# Side-chain swaps in a nanobody against a phosphoribosyl transferase

Target, a phosphoribosyl transferase from Parvularculaceae (possibly one domain of it): MKLADKLLAFADAKPVVYALPRGGLPVAEEAAKRLHAPLDIILVRKLGAPGHEELAIGAIVDGAAPVTILHKDIIAELGVSEAYIEKTKKAALEEIERRRALYMKDRPPVSPKDRTVIIVDDGLATGATMEAAATAMRKAGAAKIVVAVPVAPEEAVRDLAKIADEVIAVATPSPFWSVGGWYQSFPQLTDDDVVETLARHHAQTPSNEDRNTP

Starting nanobody: QVQLQESGGGLVQAGGSLRLSCAASGRTFGFWQFGWFRQAPGKEREFVAAIRLRSGTTYDADSVKGRFAISRDNAKNTVYLQMNSLKPEDTAVYYCAAQNLGDGDSVSGLEEYWGQGTQVTVSS

Computed backbone of the complex, before any changes:
């Protein structure tokens, strides 16, 4: 995998690899294996606008202290009430907790604090989910944030460079339109596929690093 | 469900101008991009121009850079292709396309929609 080759530069930093499920997990697994690094997930749940759930007014990202990211300009423009935001946040957090328990079972989360973190997805369509994840990692005290994807538009790479310390994209097609070839390399994943991948990596890499991580 | 309808094609002399319209039925969302493609007889469909609705960022193929400009009217849910300094090699069926990029969760399974096409013929 060409992405994993580019990530070998971080091997000595003892990085932690975080996948954006579901599509990011196979890519993240290969990277974590090549780096001999722990593998965890980041769950991001968008907060949809009232009546227009496809329009995100923010996101919640899981962690020891979940991080809420709000798009204040969109909230103000649409007049979204605080009561709606709170209800939507609560629902999103409940779903995040359910999915983490499903995927990770009783495996403890890997802390990003004072670590080099590598956040992986199968590609960035807009980068909005990755922006939320990177922001949450910064707030959680990551020492260095690396965003890593096989494919992304140049605009997303530039925007993420404002948040992350490094952004690695194997390809930045312009225009970002002929994406069928890129996507056909990654089969559609189910929840069971995610569970099996995480279990496989843990069994192969039950490292002292997991036991020694603060 | 999104349906796309192109209009504005026709016959024009070299050096002339034409504006294509692509009306989208359904909702316009911030995470969509729209594009124009063209296909001359016996050739593969090629990219012409694209616009990302949220950012307004535009992309042009090298073959049309400086001559064609893509734009949008969100109130009318319509995307335009302004074609100036037309050449005979611009003769093709022009297709509007739309792609729901989502909120960035994954690049897998992106939805894509195509119009029926409109003929542009540039005479010498």
């Amino acid at each position: 995998m060409k992405l994993a080759d580019k990530l070998l530069a971080f091997a000595d930093a003892k990085p932690v690899v975080y996948a954006l499920p579901r599509g990011g997990l196979p890519v993240a697994e290969e990277a974590a294996k090549r780096l001999h690094a722990p593998l965890d997930i980041i769950l991001v749940r968008k907060l949809g606008a009232p009546g227009h759930e496809e329009l995100a007014i923010g996101a919640i990202v899981d962690g020891a202290a979940p991080v809420t990211i709000l798009h204040k300009d969109i909230i103000a423009e649409l007049g979204v009430s605080e009561a709606y935001i709170e209800k939507t946040k609560k629902a999103a957090l409940e779903e995040i907790e359910r999915r983490r328990a499903l995927y990770m079972k009783d495996r403890p989360p890997v802390s990003p604090k004072d670590r080099t973190v590598i956040i992986v997805d199968d590609g960035l369509a807009t980068g909005a989910t990755m922006e939320a994840a990177a922001t949450a990692m910064r707030k959680a005290g990551a020492a260095k944030i690396v965003v890593a994807v096989p494919v992304a538009p140049e605009e997303a790479v530039r925007d993420l460079a404002k948040i992350a310390d490094e952004v690695i994209a194997v390809a930045t097609p312009s225009p970002f339109w002929s994406v069928g070839g890129w996507y056909q390399s990654f089969p559609q994943l189910t929840d069971d596929d995610v569970v099996e991948t995480l279990a496989r990596h843990h069994a192969q890499t039950p490292s002292n690093e997991d036991r020694n991580t603060p | 469900q999104v349906q796309l309808q192109e209009s504005g094609g026709g016959l024009v002399q070299a050096g002339g101008s034409l504006r294509l319209s692509c009306a989208a039925s359904g909702r316009t969302f911030g995470f969509w991009q729209f594009g124009w493609f063209r296909q001359a007889p016996g050739k593969e469909r090629e990219f012409v121009a694209a616009i990302r609705l949220r950012s307004g960022t535009t992309y042009d193929a090298d073959s049309v850079k400086g001559r064609f400009a893509i734009s949008r009217d969100n109130a009318k849910n319509t995307v335009y292709l302004q074609m100036n300094s037309l050449k005979p090699e611009d003769t093709a069926v022009y297709y509007c396309a739309a792609q729901n990029l989502g909120d960035g969760d994954s690049v897998s399974g992106l939805e894509e929609y195509w119009g029926q096409g409109t003929q542009v013929t540039v005479s010498s």

The starting binder meets two target loops. Its CDR3 lies along the stretch from Asp122 to Thr126, while residues from its framework and all three CDRs gather around target Pro175, Phe176 and Trp177. CDR2 also reaches the target's helical Glu155.

All structures and changes in binding here come from a model's judgment of the interface, with nothing measured at the bench. Numbering runs sequentially along each chain, not by an antibody scheme. Every swap is made in the binder, and each step is compared with the working design, the best so far.

## Step 1: Ala98Gln

What happens when this small CDR3 residue becomes longer and polar?

Prediction: The calculation strongly favors the swap, and it enters the working design. Either residue only grazes target Trp177, but the pose shifts. Binder Trp32 now rests on target Ala125, Thr126 and Pro153, while binder Arg27 and Arg52 lose hydrogen bonds and Phe31 leaves target Thr126. The benefit seems indirect, perhaps from reseating the loops.

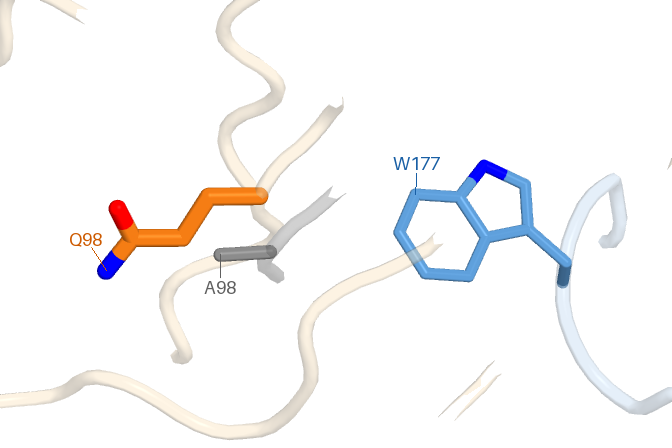
Ala98Gln beside target Trp177, with the old side chain gray, the new one orange and target residues blue. Dashes in these pictures mark polar contacts in a single prediction; the description keeps to bonds found in a majority of the models.

## Step 2: Trp32Lys

How does lysine fare in place of this CDR1 aromatic?

Prediction: Binding is far less likely, by the model, which finds no reliable pose. The tryptophan covers target Ala125, Thr126, Pro153 and Phe176. A slender, charged chain is probably a poor substitute on this largely nonpolar patch.

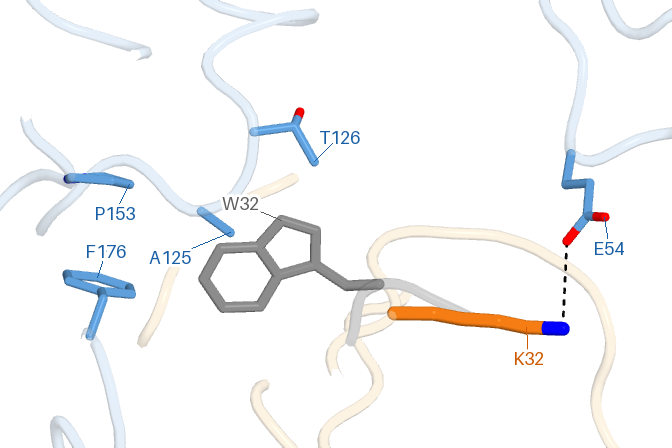
Trp32Lys with target Glu54, Ala125, Thr126, Pro153 and Phe176.

## Step 3: Gln33Ile, Gly35Phe, Arg54His, Glu112Val

What follows from these swaps across all three CDRs?

Prediction: Predicted affinity is much lower, and the binder's placement becomes uncertain. Binder Gln33 hydrogen-bonds to the backbone of target Phe176, and binder Glu112 to target Trp177; isoleucine and valine side chains can do neither. Phenylalanine at 35 may also crowd Trp177. Binder Arg54 has no steady contact to lose.

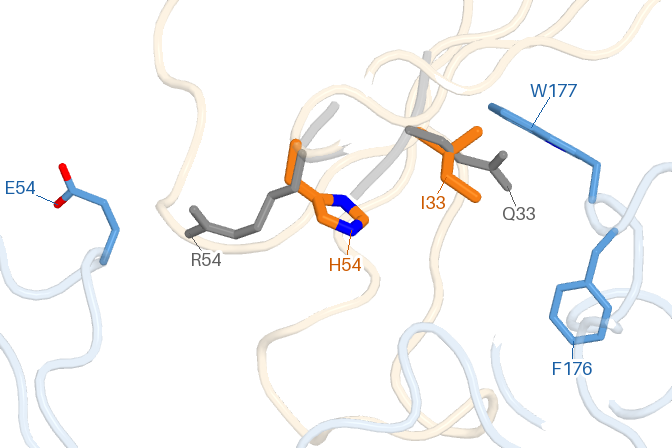
Arg54His and Gln33Ile, laid onto the earlier pose, with target Glu54, Phe176 and Trp177.

## Step 4: Phe34Trp, Gly35Asn, Arg52Phe, Ser106Arg

What does the model make of these mostly bulkier side chains?

Prediction: The set is heavily disfavored, with no convincing complex. Phenylalanine cannot keep binder Arg52's salt bridge to target Glu155. The other swaps add bulk where the binder only brushes the target, at Trp177 and Asp121 to Gly123. Lost charge pairing and crowding are both plausible causes.

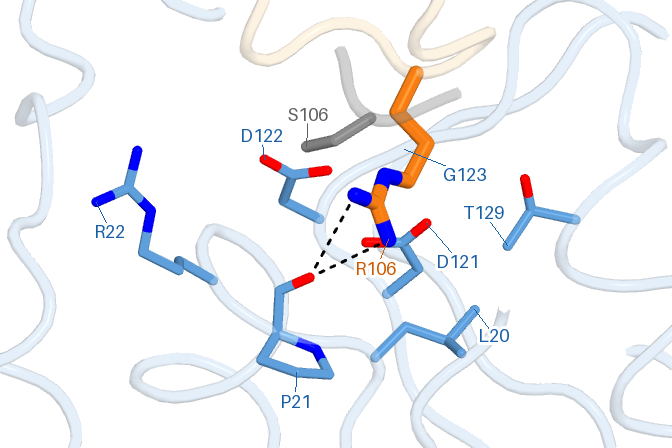
Ser106Arg with target residues including Arg22, Asp121, Asp122 and Gly123.

## Step 5: Gln33Glu, Arg52Asn, Ser106Thr, Val107Pro

How do these swaps, two of them neighbors in CDR3, affect binding?

Prediction: They are predicted to diminish it sharply, and no dependable pose emerges. The salt bridge to target Glu155 again loses its arginine. Binder Val107 sits against target Gly123, Leu124, Phe176 and Tyr183 and shares a backbone hydrogen bond with Gly123, which proline, lacking an amide hydrogen, could disrupt. No swap can be singled out.

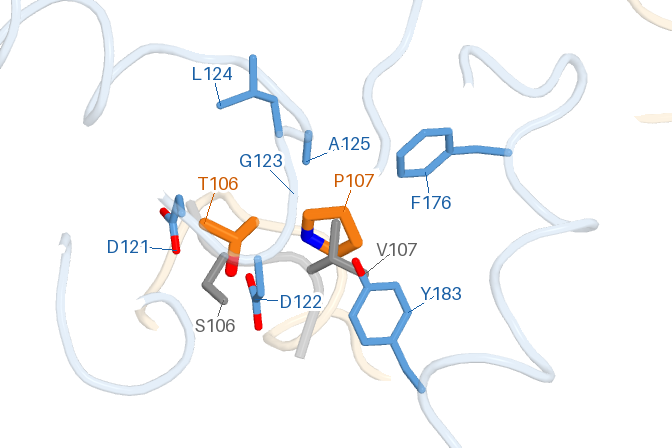
Val107Pro and Ser106Thr with target Asp121 to Ala125, Phe176 and Tyr183.

## Step 6: Phe29Ser, Gln33Met, Val107Arg, Leu110Ala

What if three hydrophobic residues are replaced and position 33 turns nonpolar?

Prediction: The calculation disfavors this by a wide margin and cannot place the binder with confidence. Arginine at 107 brings length and charge to valine's mostly nonpolar niche. The other swaps remove the ring that lies on target Glu54, the side-chain bond to target Phe176 and a side chain that skims target Ala125. Each may contribute.

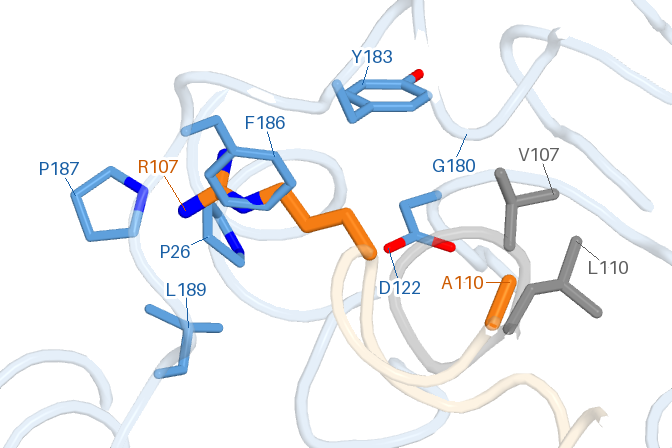
Val107Arg and Leu110Ala, laid onto the earlier pose, with target residues including Asp122, Tyr183 and Phe186.

## Step 7: Gln99Leu, Leu101Ser, Ser108His, Glu112Tyr

How does this reworking of CDR3 fare?

Prediction: Predicted affinity drops steeply, leaving no trustworthy pose. In the working design, binder Gln99 and Glu112 engage target Trp177, Leu101 leans on target Thr126, and Ser108 hydrogen-bonds to target Asp122. Disturbing both target loops together may be more than the interface can absorb.

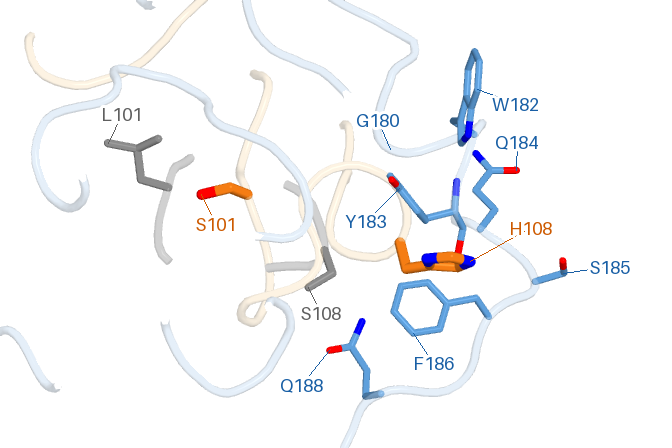
Ser108His and Leu101Ser, laid onto the earlier pose, with target residues including Tyr183, Phe186 and Gln188.

## Step 8: Gln33Arg, Gln99Trp, Leu101Asn, Ser106Arg

What comes of adding two arginines, a tryptophan and an asparagine?

Prediction: By the model, this variant is much less likely to bind, and its pose is unresolved. Two glutamines flanking target Trp177 give way to larger residues, as does the serine near target Asp122, so crowding is a reasonable guess. Asparagine also removes leucine's nonpolar cover for target Thr126.

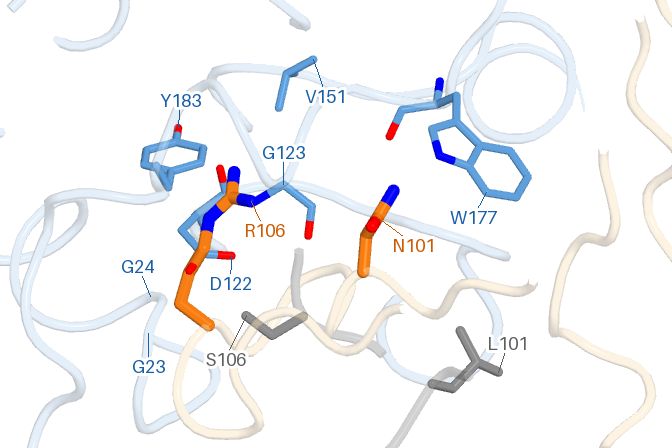
Ser106Arg and Leu101Asn, laid onto the earlier pose, with target residues including Asp122, Gly123 and Trp177.

## Step 9: Gln99Val

What does a short, branched side chain do at this CDR3 position?

Prediction: Computed binding is essentially unchanged, so the working design keeps glutamine. Valine lies against target Trp177 as glutamine does, suggesting that the amide is dispensable here. New hydrogen bonds from binder Gln33 and Arg52 to the target backbone bring no net gain.

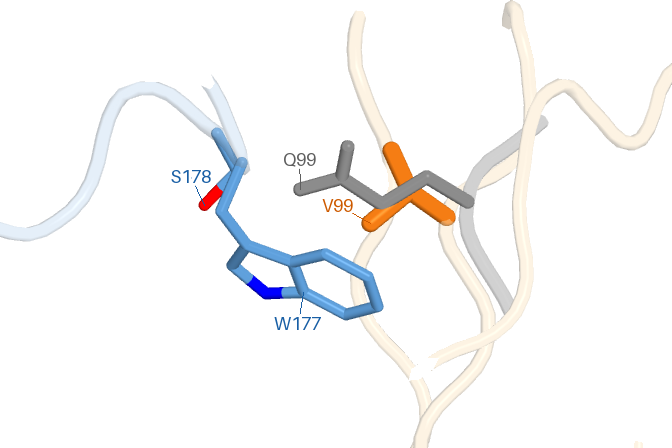
Gln99Val with target Trp177 and Ser178.

## Step 10: Leu101Met

How does methionine compare with leucine in CDR3?

Prediction: The swap is predicted to diminish binding. Methionine keeps leucine's contact with target Thr126 and adds Ala125, and binder Gly104 gains a backbone hydrogen bond to target Thr129. These contacts do not explain the loss, though methionine's flexibility may carry a cost.

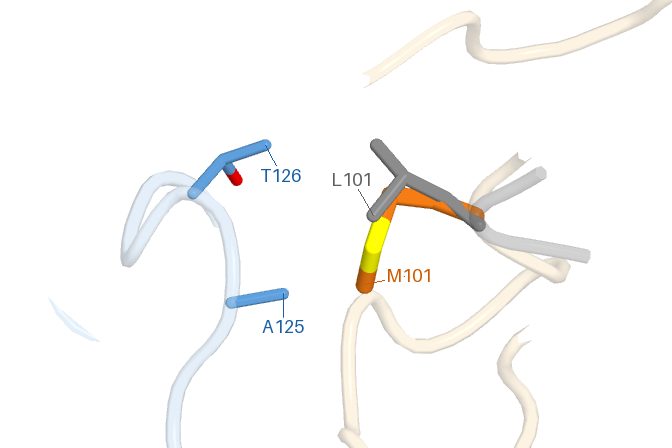
Leu101Met with target Ala125 and Thr126.

## Step 11: Gln33Met, Thr57Ser, Gln98Ala, Val107Pro

What happens when alanine returns to position 98 alongside three other swaps?

Prediction: Predicted affinity is lower. Binder Met33 still touches target Trp177 but lacks the bond to Phe176, and Pro107 keeps valine's packing without its backbone bond to target Gly123. Binder Ser57 and Ser55 gain hydrogen bonds to target Glu155, evidently too little to compensate. Undoing step 1 may account for part of the decline.

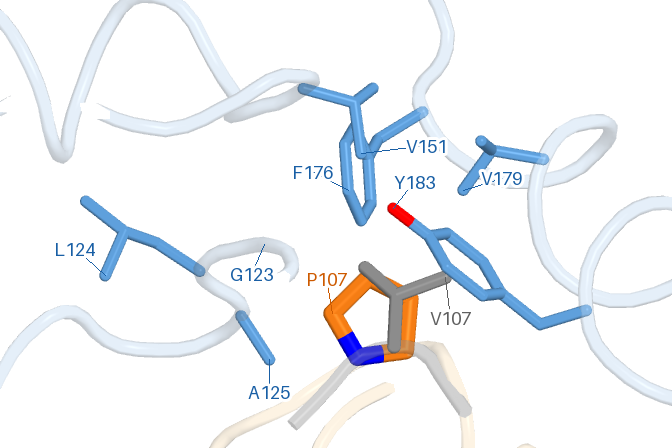
Val107Pro with target residues including Gly123, Leu124, Phe176 and Tyr183.

## Step 12: Arg54Ala, Tyr59His, Gln99Ile, Ser108His

How do these paired changes in CDR2 and CDR3 fare?

Prediction: The calculation disfavors them. Binder His59 loses tyrosine's hydrogen bond to target Glu155, and binder Val107 loses its backbone bond to target Gly123; either could matter. Binder Ile99 stays on target Trp177, His108 retains serine's bond to target Asp122, and position 54 has no lasting contact before or after.

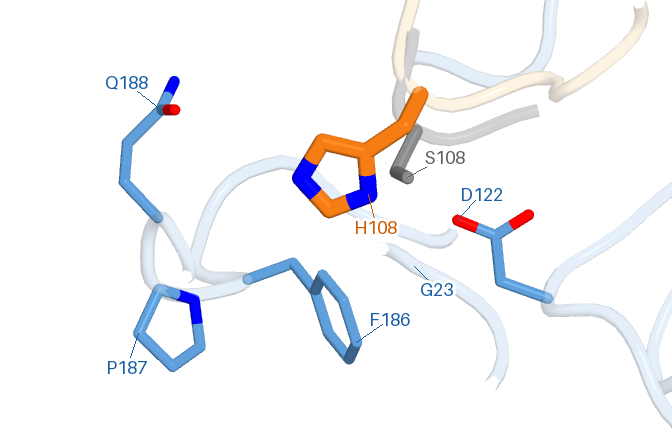
Ser108His with target residues including Asp122, Phe186 and Gln188.

## Step 13: Leu101Gln

What about a polar residue of similar size at position 101?

Prediction: The variant is less likely to bind, by the model. Glutamine meets target Thr126 just as leucine does, so the contacts offer no explanation. Taken with methionine, the result suggests that leucine's branched, nonpolar shape suits this spot.

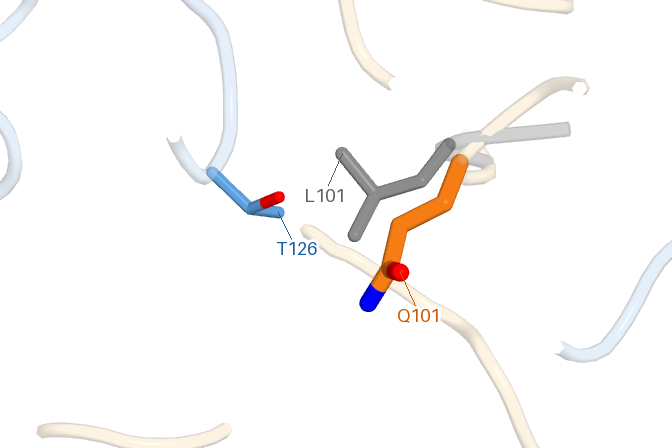
Leu101Gln with target Thr126, the old binder laid onto the new pose.

## Step 14: Phe29Leu, Trp32Phe, Ser55Arg, Ser108Phe

What results from trimming two CDR1 residues and enlarging two serines?

Prediction: Together these are predicted to boost binding, and all four join the working design. Binder Arg55 forms a salt bridge with target Asp159, where serine had no steady partner, and binder Arg54 now pairs with target Glu131. Binder Phe108 trades serine's hydrogen bond for packing against target Asp122, Val151 and Tyr183, while still touching Phe186.

Binder Phe32 keeps target Ala125, Thr126 and Phe176 but not Pro153, and Leu29 mostly withdraws from target Glu54. The new charge pairs and better filling around 108 are plausible reasons for the gain, though neither is isolated.

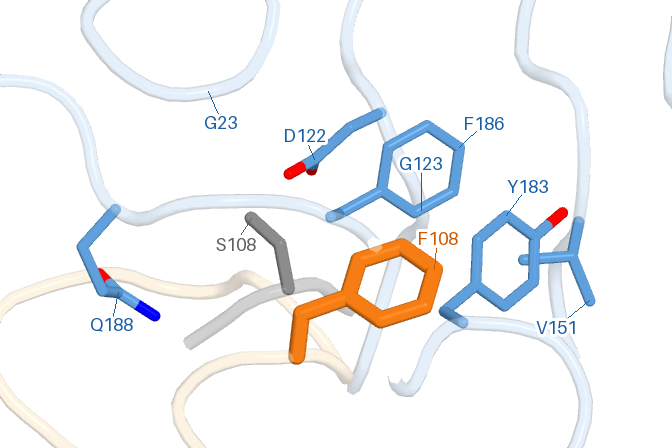
Ser108Phe with target residues including Asp122, Val151, Tyr183 and Phe186.

## Step 15: Arg27Ile, Gly35Leu, Arg55Lys, Leu110Ile

How does the design respond to this lysine and three aliphatic residues?

Prediction: Computed affinity is far lower. Binder Lys55 preserves the salt bridge to target Asp159, and neither Ile27 nor Ile110 holds a contact. Binder Leu35 presses on target Trp177, which glycine only grazes, while binder Gln33, Ala97 and Gln99 all stop packing against it. The leucine may occupy space that the target's ring needs.

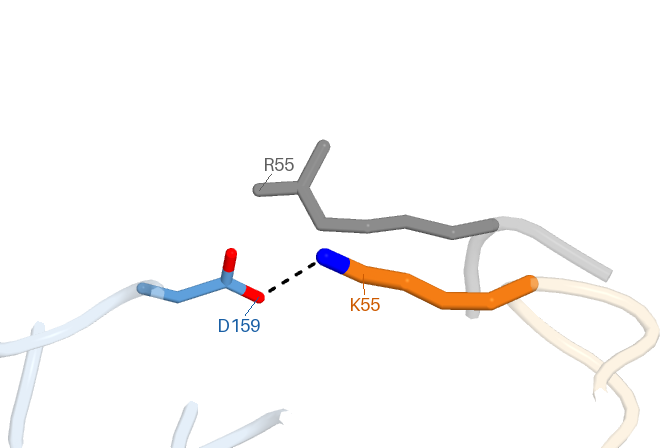
Arg55Lys with target Asp159.

## Step 16: Tyr59Phe, Asn100Asp, Asp103Pro, Glu111Lys

What follows from removing a CDR2 hydroxyl and rearranging CDR3's charges?

Prediction: The calculation favors this set, and it becomes the working design. Binder Phe59 exchanges tyrosine's bond to target Glu155 for contact with Pro175, a natural partner for an aromatic ring. Positions 100, 103 and 111 make no steady contact before or after, so any effect is probably through loop shape or overall charge. New hydrogen bonds link binder Leu29 to target Lys46, and binder Arg52 and Gln99 to the backbone of target Pro175 and Trp177, respectively. The credit belongs to the set as a whole.

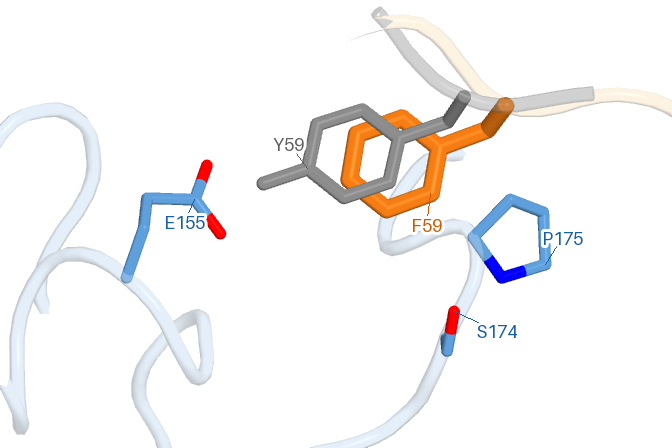
Tyr59Phe with target Glu155, Ser174 and Pro175.

## Step 17: Phe32Trp

What happens when tryptophan returns to this CDR1 position?

Prediction: It is predicted to diminish binding greatly. Both rings contact target Ala125, Thr126 and Phe176, but with tryptophan, binder Leu29 loses its backbone bond to target Lys46 and binder Leu101 leaves target Thr126. The larger ring, accommodated in earlier designs, seems to displace its neighbors in this one.

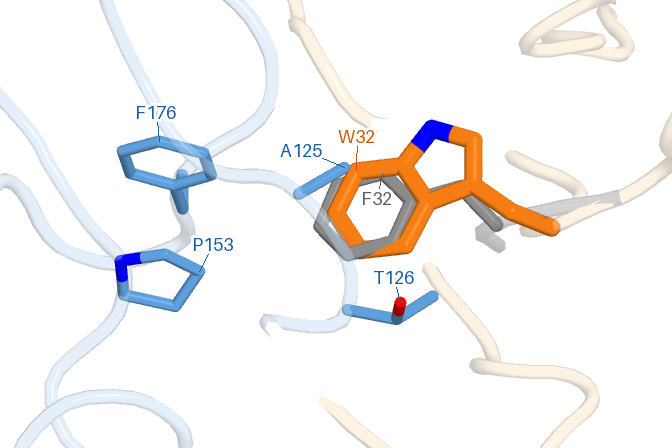
Phe32Trp with target Ala125, Thr126, Pro153 and Phe176.

## The resulting design

The best design overall comes from step 16 and carries the swaps of steps 1, 14 and 16. Its interface is modelled with confidence, and its predicted affinity is much higher than at the start.

Final nanobody: QVQLQESGGGLVQAGGSLRLSCAASGRTLGFFQFGWFRQAPGKEREFVAAIRLRRGTTFDADSVKGRFAISRDNAKNTVYLQMNSLKPEDTAVYYCAQQDLGPGDSVFGLKEYWGQGTQVTVSS

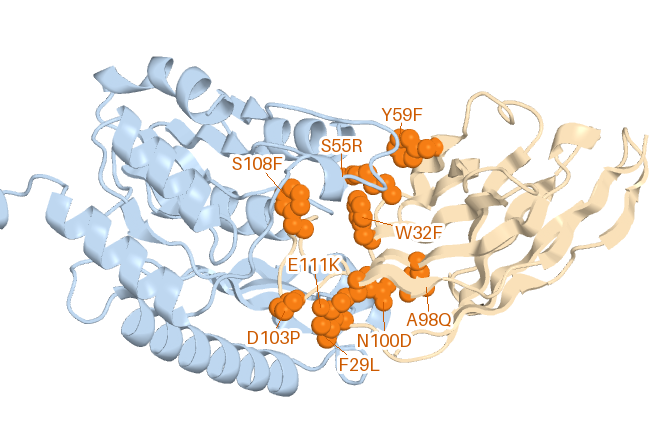
The final complex, with the target pale blue, the binder pale orange and side chains that differ from the start as orange spheres.

## What does this target want from a binder?

The predictions favor a roomy cradle for target Trp177, built from binder Phe37, Ala50, Ala97 and Gln99, with hydrogen bonds from Gln33 and Glu112 to that loop. Valine is tolerated at 99, and Gln98 helps with little direct contact. Binder Phe47 and Phe59 supply rings for target Pro175.

Along the other target loop, the model prefers an aromatic at binder position 32, specifically phenylalanine in the final setting, and leucine at 101. Binder Asp105 and Ser106 provide hydrogen bonds, Val107 combines compact packing with a backbone bond to target Gly123, and Phe108 lies against target Val151 and Tyr183. In CDR2, the favored design pairs Arg52, Arg54 and Arg55 with the target's acidic Glu155, Glu131 and Asp159, respectively.

The calculations argue against lysine at 32, tryptophan there in the final design, and methionine or glutamine at 101. They also suggest avoiding any enlargement of Gly35, arginine at 106, and replacement of Gln33, Arg52 or Val107, although those swaps appear only in groups and their individual costs are uncertain.